# Reshaping an antibody interface with a Veillonella DUF1659 protein

The target was a DUF1659 domain-containing protein from Veillonella.

Target sequence: MADATVKEVVKIQIRLDLGDKKVKSINIGNVNPELGNADFEEVGQVMANLCAYPYKDVVRVETTTMTPQA

Starting antibody Fv, with its heavy chain (HC) and light chain (LC) each numbered sequentially: VH: QVQLVQSGAEVKKPGSSVKVSCKASGYTFTNFNIHWVRQAPGQGLEWMGEIFIRDGATDYNQRFKGRVTITADESTSTAYMELSSLRSEDTAVYYCARNYTLEIWALGIWGQGTLVTVSS VL: DIVMTQTPLSLSVTPGQPASISCRSSQSLLAIGGTLYLHWYLQKPGQSPQLLIYEASNRASGVPDRFSGSGSGTDFTLKISRVEAEDVGVYYCMQNLESPLTFGQGTKLEIK

The two are predicted to dock like this:
């Protein structure tokens, strides 16, 4: 196989807990795909503090694109 | 073809409730959130809330003060929006909408709209 | 809540001439990671809104290239290089950086 380029894009959405399965969502753009769950949780805690709501979780969407080399 | 088809127009009296349905087809229902947006006659667009189909979480516009309930039925690929304690100001076209793609979260797919008229 | 302000609220354009619509947000829409959470919609008479531009500058599928979006931070612009009769309707900007999602007031585009 000739060279193939692999691109990973990760987007995350922080969800803050309002109780009774209700949330407030905050979107974060393209993040380093090497970050782990603890790093995302830390970002979520910071955002929760800024908004005065408890952190709930993070929704992670990964997109992987494989581009063949000519 | 990805499609959102809504229930028909409704006429309601003040103080009652209305439940609008939004049937999804052409995609995996649990992969995308469903949003509800309304538009009063001659007015702009107002976001009411969304449901995360995968886990049932909801995110509501606090302007509605608990009058809005958004639910979904995975077995029928249908989302619902219920608005309670209706007032004449709630007369509007109600739209459901889905995210454009998995990673582009703009509201890219819209239902045809459902007119709800509240009059005595 | 993030307030979205559009100008002008009404615009009358001769066919073939350019049009420009401004949208200003009450806080930056540039997310951590560089994504701009600003989108443009057109609602043609009697129709549902349709997505034109996502993430400030990207045209949605099927949108003609006479439509372009630009801007960053709090100031965004939608441009139509040559207005056609089919472009009539109300244009809305919308932010989804954080809930509640909010729309601008709308800009009505008419042909004179």
């Amino acid at each position: 196989m000739a060279d193939a380029t692999v691109k990973e894009v990760v987007k995350i959405q922080i969800r803050l807990d309002l109780g009774d399965k209700k949330v407030k969502s905050i979107n974060i753009g393209n993040v380093n795909p090497e970050l782990g769950n603890a790093d995302f949780e830390e970002v979520g805690q910071v955002m929760a503090n800024l908004c005065a709501y408890p952190y709930k979780d993070v929704v992670r969407v990964e997109t992987t694109t494989m581009t063949p080399q000519a | 073809q990805v499609q959102l088809v809504q229930s028909g127009a409704e006429v309601k009296k003040p103080g009652s409730s209305v439940k609008v349905s939004c049937k999804a087809s052409g995609y995996t229902f649990t992969n995308f959130n469903i949003h509800w947006v309304r538009q009063a006659p001659g007015q702009g667009l107002e976001w009411m809330g969304e449901i995360f189909i995968r886990d049932g979480a909801t995110d509501y516009n606090q302007r509605f003060k608990g009058r809005v309930t958004i639910t979904a039925d995975e077995s029928t690929s249908t989302a619902y929006m219920e608005l309670s304690s209706l007032r004449s100001e709630d007369t509007a076209v109600y739209y459901c909408a889905r995210n454009y793609t998995l990673e582009i979260w703009a509201l890219g797919i819209w239902g045809q709209g459902t007119l709800v008229t509240v009059s005595s | 809540d993030i307030v979205m302000t559009q100008t002008p609220l009404s615009l009358s354009v001769t066919p073939g001439q350019p049009a420009s619509i401004s949208c200003r947000s009450s806080q930056s829409l540039l997310a951590i990671g560089g994504t701009l959470y600003l989108h443009w919609y057109l609602q043609k008479p009697g129709q549902s809104p349709q997505l034109l531009i996502y993430e400030a500058s990207n045209r949605a599928s099927g949108v003609p290239d006479r439509f372009s979006g630009s801007g960053s931070g709090t100031d965004f612009t939608l441009k139509i290089s040559r207005v056609e009769a089919e472009d009539v309707g109300v244009y809305y900007c919308m932010q989804n950086l954080e809930s509640p999602l909010t729309f601008g007031q709308g800009t009505k585009l008419e042909i004179k």

All structures and outcomes here were predicted by computation, and none was checked by experiment.

## The CDR loops along the target's strands

Introduced into the starting binder, HC F52E + HC E103Q + LC E98L gave a much lower predicted affinity. HC F52 had rested against target Q13, R15 and V23, HC E103 had hydrogen-bonded through its backbone to target K11, and LC E98 had touched target I26. The variant could not be placed reliably, so no new contacts explained the drop.

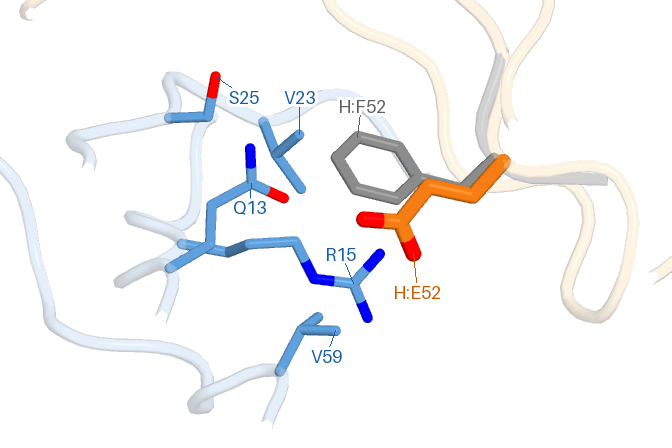
HC F52E, laid onto the earlier pose near target Q13, R15 and V23, with the old side chain gray, the new one orange and target residues blue. Dashes in these pictures mark polar contacts in a single prediction; only those that persist from model to model count as bonds in the text.

When HC E50Q + LC A31L went into the starting binder, predicted affinity held. HC Q50 hydrogen-bonded to target S25, while LC L31, like the alanine before it, only grazed the target. Elsewhere, gains such as a salt bridge from LC E98 to target K24 may have offset losses such as the backbone bond from LC I32 to target G29. Neither swap was kept.

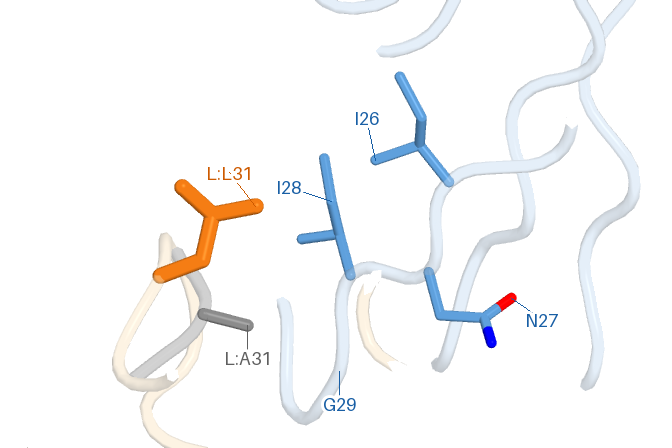
LC A31L beside target I26, N27, I28 and G29.

Relative to the start, HC D55Y + LC T35F + LC S99D was predicted to strongly disfavor complex formation. HC D55 had formed a salt bridge with target R15, LC S99 had hydrogen-bonded to target K24 and S25, and LC T35 had made little contact. No dependable pose emerged, but disruption of either polar site was a plausible cause.

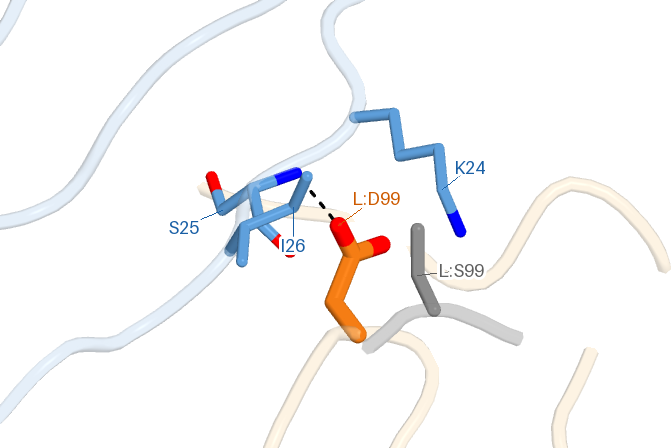
LC S99D beside target K24, S25 and I26.

As a result of LC A31R + LC E55M + LC N96H, computed affinity decreased from that of the start. LC E55 had paired with the charge of target K11, which neutral methionine cannot do. LC N96 had bonded through its backbone to target N27, and LC A31 had been peripheral. The new complex was too uncertain to show which change mattered.

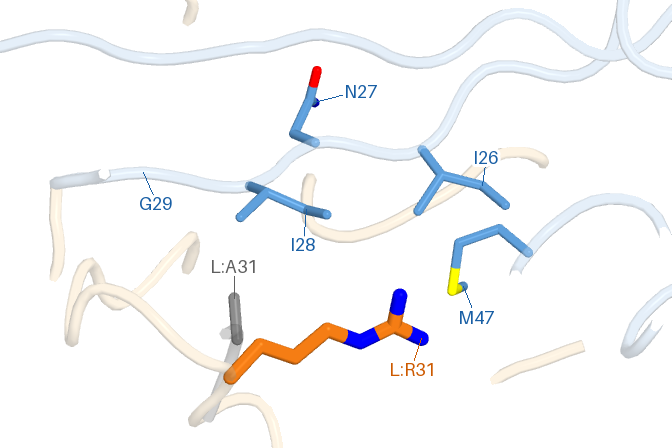
LC A31R with target I26 through G29 and M47.

Variant HC D55K + LC T35V + LC L97T was modelled as a weaker binder than the start. Lysine put a positive charge where aspartate had paired with target R15, suggesting repulsion, although the binding geometry was unresolved. Before the swaps, LC T35 had only brushed the target, and LC L97 had shared a backbone hydrogen bond with target N27.

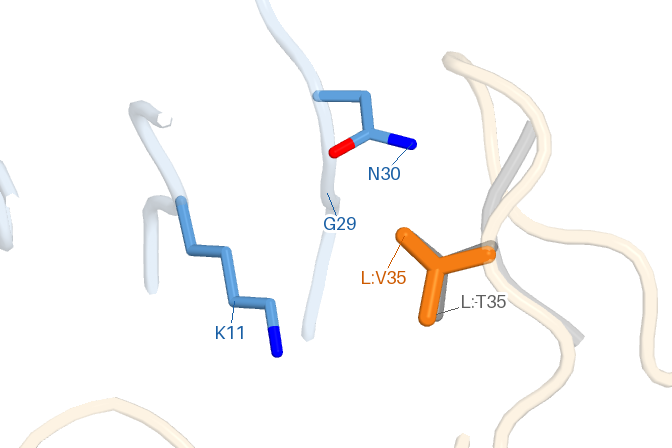
LC T35V near target K11, G29 and N30.

Introduced into the starting binder, LC G33S + LC E98M + LC S99D lowered the expected affinity. LC G33 had skimmed target G29 and N30, while LC E98 and S99 had lain along the target strand from K24 to I26. Aspartate may have fitted poorly into serine's close hydrogen-bond network, but there was no trustworthy structure to confirm it.

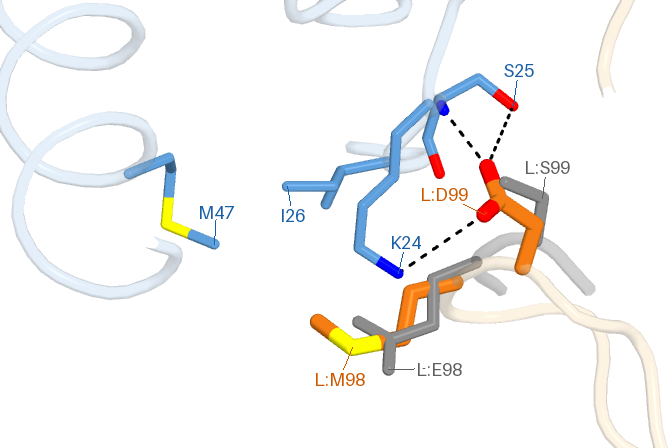
LC S99D and LC E98M with target K24, S25, I26 and M47.

## The surface around target Q13, N27 and I28

When HC W105F + LC L97T went into the starting binder, predicted affinity rose. The smaller HC F105 retained packing against target K11, Q13, N27 and V61 but lost I12, and LC T97 preserved the backbone bond with target N27. Elsewhere, LC E98 gained a salt bridge with target K24 and LC T35 a hydrogen bond to the backbone of target N30, so the benefit may have been indirect. This became the best design so far.

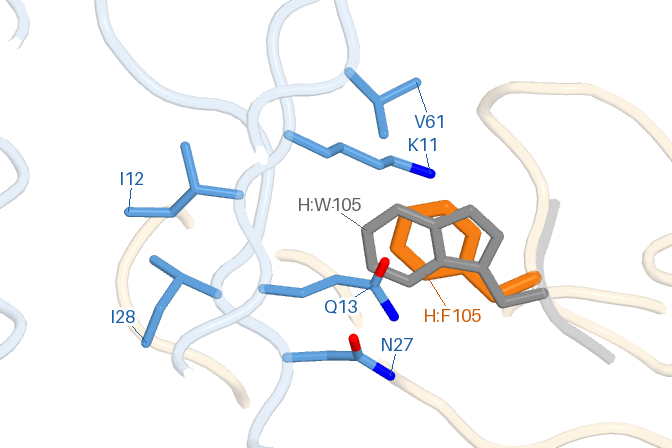
HC W105F among target K11, I12, Q13, N27 and V61.

Relative to that design, HC F105W + LC I32F + LC Y37M was predicted to favor complex formation. The restored tryptophan regained target I12. LC F32 lost isoleucine's backbone bond with target G29 but reached beyond I28 to the helical V43 and M47. LC M37 kept only target N27 among tyrosine's partners. Burying more hydrophobic surface probably outweighed the lost contacts, and all three swaps were carried forward.

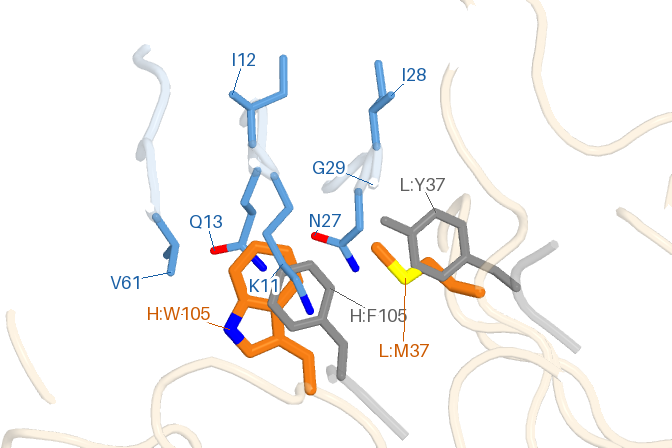
HC F105W and LC Y37M with target K11 through Q13, N27 through G29, and V61.

As a result of HC F52Q + LC F32V + LC T35N, computed affinity fell below that of the best design so far. HC Q52 hydrogen-bonded to target Q13 and R15 but gave up packing on Q13 and V23. LC V32 no longer reached the target helix, and LC N35 traded a backbone bond with target G29 for bonds to N30. The added hydrogen bonds apparently did not repay the loss of two aromatic rings.

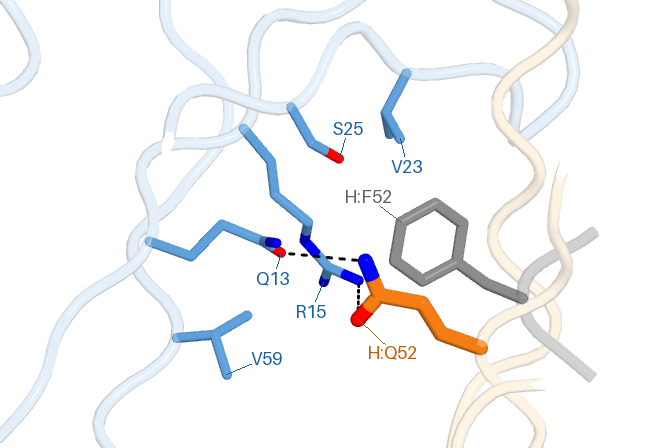
HC F52Q facing target Q13, R15 and V23.

## CDR-H2 and CDR-L3 beside target K21 to N27

Variant HC G56A + HC A57G + LC E98H was modelled as a poorer binder than the best design so far. HC position 56 remained marginal, while HC G57 lacked the methyl group that had touched target V23. LC H98 leaned on target I26 in place of glutamate's salt bridge with target K24. Either loss could have accounted for the decline.

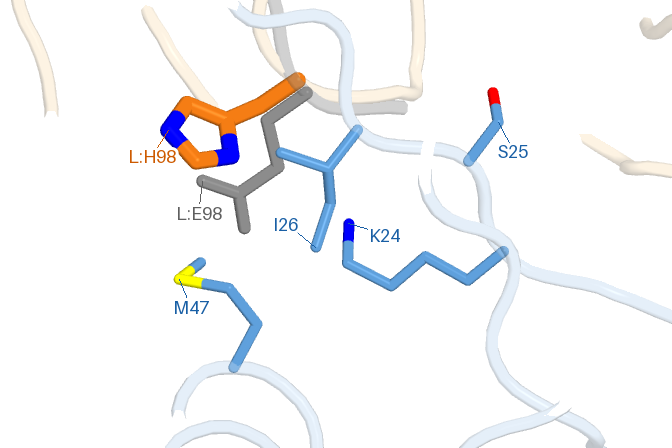
LC E98H near target K24, S25, I26 and M47.

Introduced into the best design so far, HC D55R + LC T97I + LC S99N sharply reduced predicted affinity. The old residues had supplied, respectively, the salt bridge to target R15, a backbone bond to target N27, and bonds to target K24 and S25. The variant found no convincing pose, though an arginine facing another arginine was a likely liability.

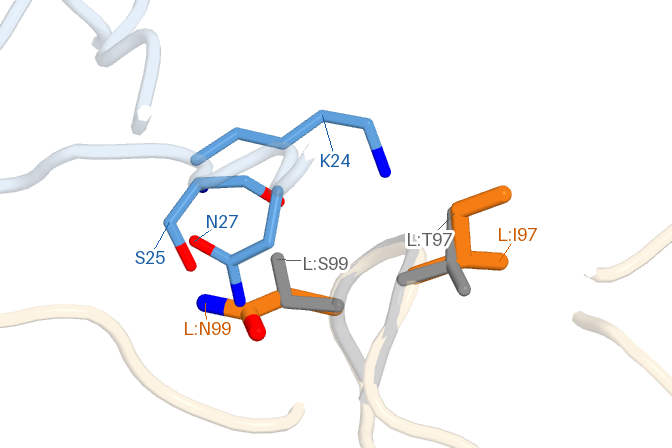
LC S99N and LC T97I, laid onto the earlier pose beside target K24, S25 and N27.

When HC D55E + HC D59L + HC E103W went into the best design so far, expected affinity fell steeply. Leucine could not reproduce the side-chain hydrogen bonding of HC D59 to target S25, and tryptophan added bulk where HC E103 had met target K11 and V61. Glutamate kept the charge at HC position 55 but lengthened its reach. With the pose uncertain, these effects could not be separated.

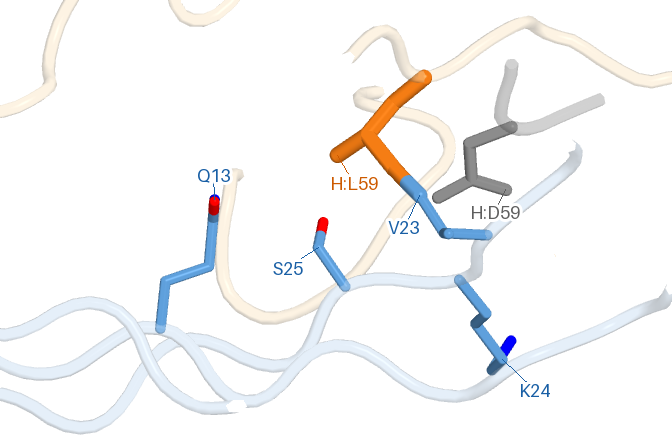
HC D59L with target Q13, V23, K24 and S25.

Relative to the best design so far, HC R54Q + HC G56R + LC T97N was predicted to greatly disfavor complex formation. HC Q54 removed a positive charge near target R15, HC R56 still only grazed target K21, and LC N97 kept the backbone bond to target N27. These contacts did not explain so large a drop. Packing lost elsewhere, on target V23, V61 and M47, may have contributed.

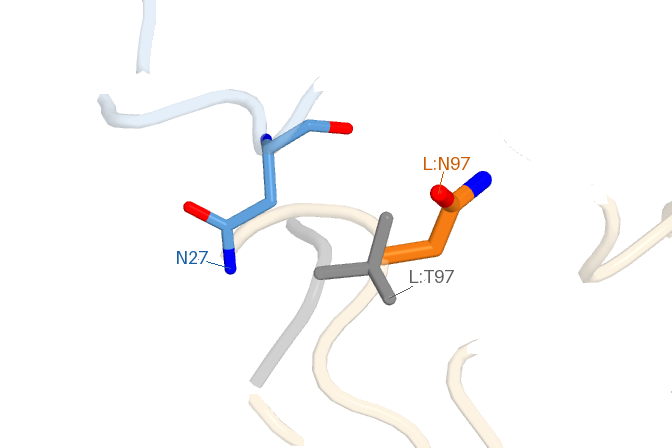
LC T97N beside target N27.

As a result of HC R54Q + LC S99Q, computed affinity decreased from that of the best design so far. HC Q54 again had no lasting contact. LC Q99 bonded to the backbone of target V23 but surrendered serine's bonds to K24 and S25, and the neighboring LC E98 lost its salt bridge. The longer side chain seemed to unsettle the loop's pairing with the target strand.

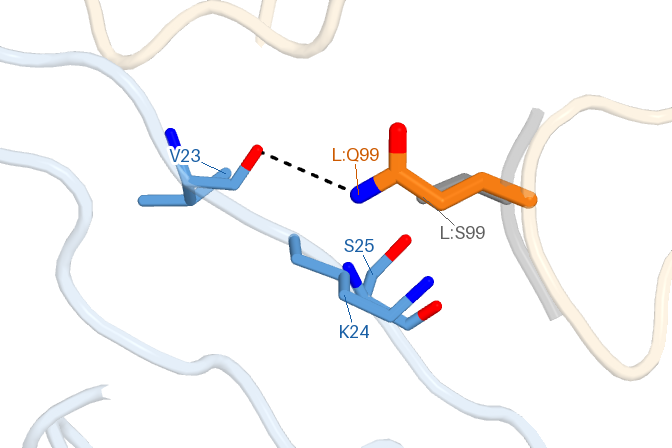
LC S99Q along target V23, K24 and S25.

Variant HC E50S + HC A57N + HC E103Q was modelled as a weaker binder than the best design so far. HC S50 lost a faint contact with target S25, yet HC N57 and Q103 added hydrogen bonds to target K56 and T63, respectively. The cost may have lain across the interface, where LC F32 lost target V43 and LC T35 lost its backbone bond with target G29.

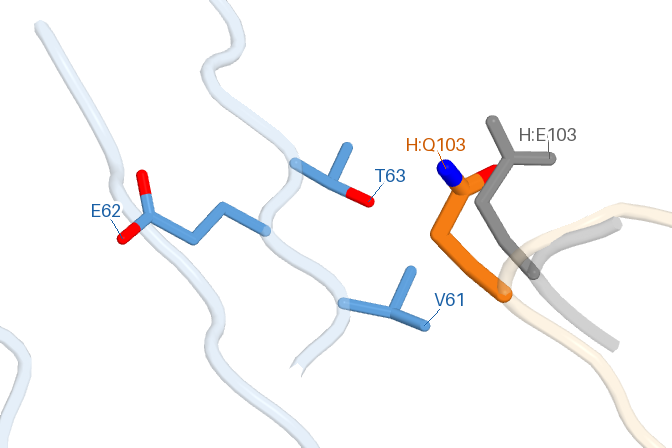
HC E103Q near target V61, E62 and T63.

Introduced into the best design so far, HC F52W + HC D55T + HC D59T gave a far lower predicted affinity. The original trio had engaged target Q13, R15 and V23 through S25. Enlarging the ring while removing both carboxylates may have spoiled shape and charge complementarity together, although the variant's placement was too doubtful to tell.

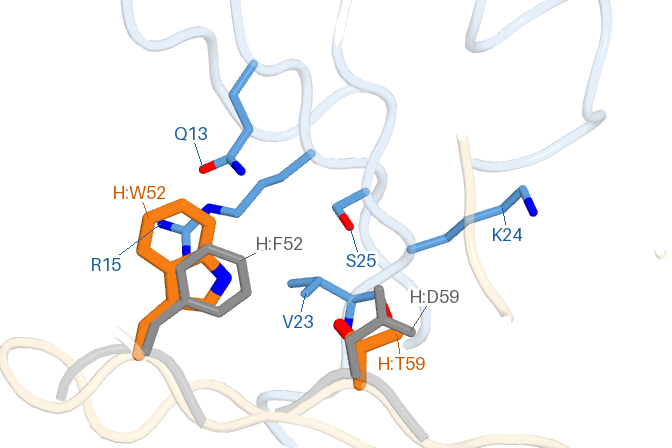
HC F52W and HC D59T, laid onto the earlier pose near target Q13, R15 and V23 through S25.

## The light-chain loops around target I26

When HC I34M + LC A31Y + LC T35S went into the best design so far, predicted affinity rose. LC A31 had made no steady contact, whereas tyrosine lay against target I26, I28 and M47. LC S35 lost packing on target N30, kept the backbone bond with G29 and added a bond to the backbone of N27. HC position 34 stayed out of contact. Covering the hydrophobic patch with a ring was a likely benefit, though it was not tested alone. All three swaps were kept.

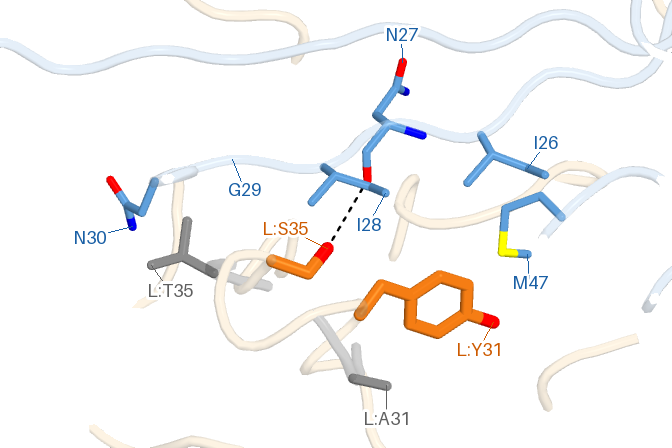
LC T35S and LC A31Y with target I26 through N30 and M47.

Relative to that design, HC R54K + LC E98L + LC S99P was predicted to disfavor complex formation. HC K54 no longer stayed near target R15, and LC L98 exchanged the salt bridge with target K24 for packing on I26, a contact that LC Y31 lost. Proline, which has neither a backbone NH nor a hydroxyl, touched target K24 and S25 without serine's hydrogen bonds. New HC contacts with those two residues apparently did not compensate.

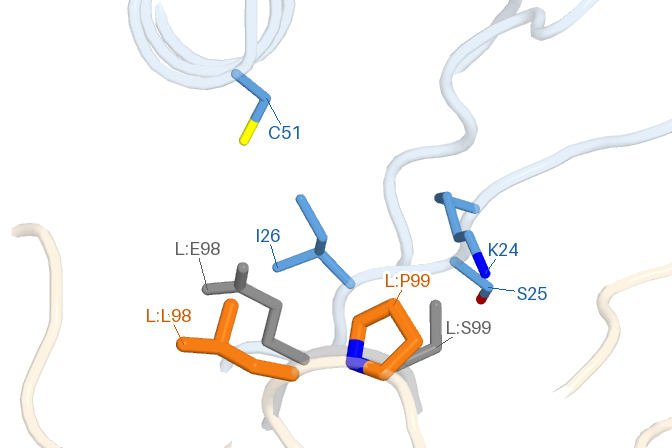
LC S99P and LC E98L with target K24, S25, I26 and C51.

## The interface as a whole

The best design overall differed from the start by HC I34M + LC A31Y + LC I32F + LC T35S + LC Y37M + LC L97T. It was predicted to bind far better than the start, with moderate confidence in the modelled interface.

Final sequence: VH: QVQLVQSGAEVKKPGSSVKVSCKASGYTFTNFNMHWVRQAPGQGLEWMGEIFIRDGATDYNQRFKGRVTITADESTSTAYMELSSLRSEDTAVYYCARNYTLEIWALGIWGQGTLVTVSS VL: DIVMTQTPLSLSVTPGQPASISCRSSQSLLYFGGSLMLHWYLQKPGQSPQLLIYEASNRASGVPDRFSGSGSGTDFTLKISRVEAEDVGVYYCMQNTESPLTFGQGTKLEIK

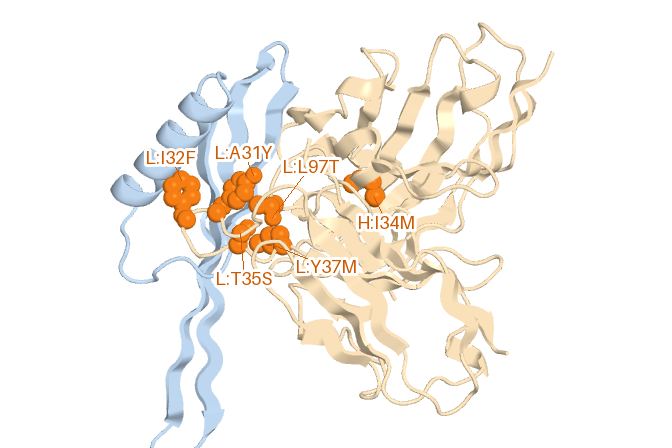
The whole final complex, with the target pale blue, the binder pale orange and side chains that differ from the start as orange spheres.

The predictions favored aromatic side chains at LC positions 31 and 32, covering the hydrophobic patch of target I26, I28, V43, V46 and M47. They also favored phenylalanine at HC position 52, against target Q13, R15 and V23, and a ring at HC position 105, where both tryptophan and phenylalanine appeared in improved designs.

Around this packing, they favored acidic side chains opposite the target's basic ones: HC D55 with target R15, LC E55 with target K11, and LC E98 with target K24. Compact polar residues, namely HC T58 and D59 and LC S35, T97 and S99, hydrogen-bonded along the target backbone between K21 and G29.

The changes to avoid were those that disturbed this network or traded aromatic packing for extra hydrogen bonds. Every design that replaced HC F52, D55 or D59, or LC E98 or S99, was predicted to bind less well, although swaps always came in groups and no single one was proven responsible. Overall, the predictions favored preserving the salt bridges and strand pairing while extending CDR-L1 over the target's hydrophobic surface.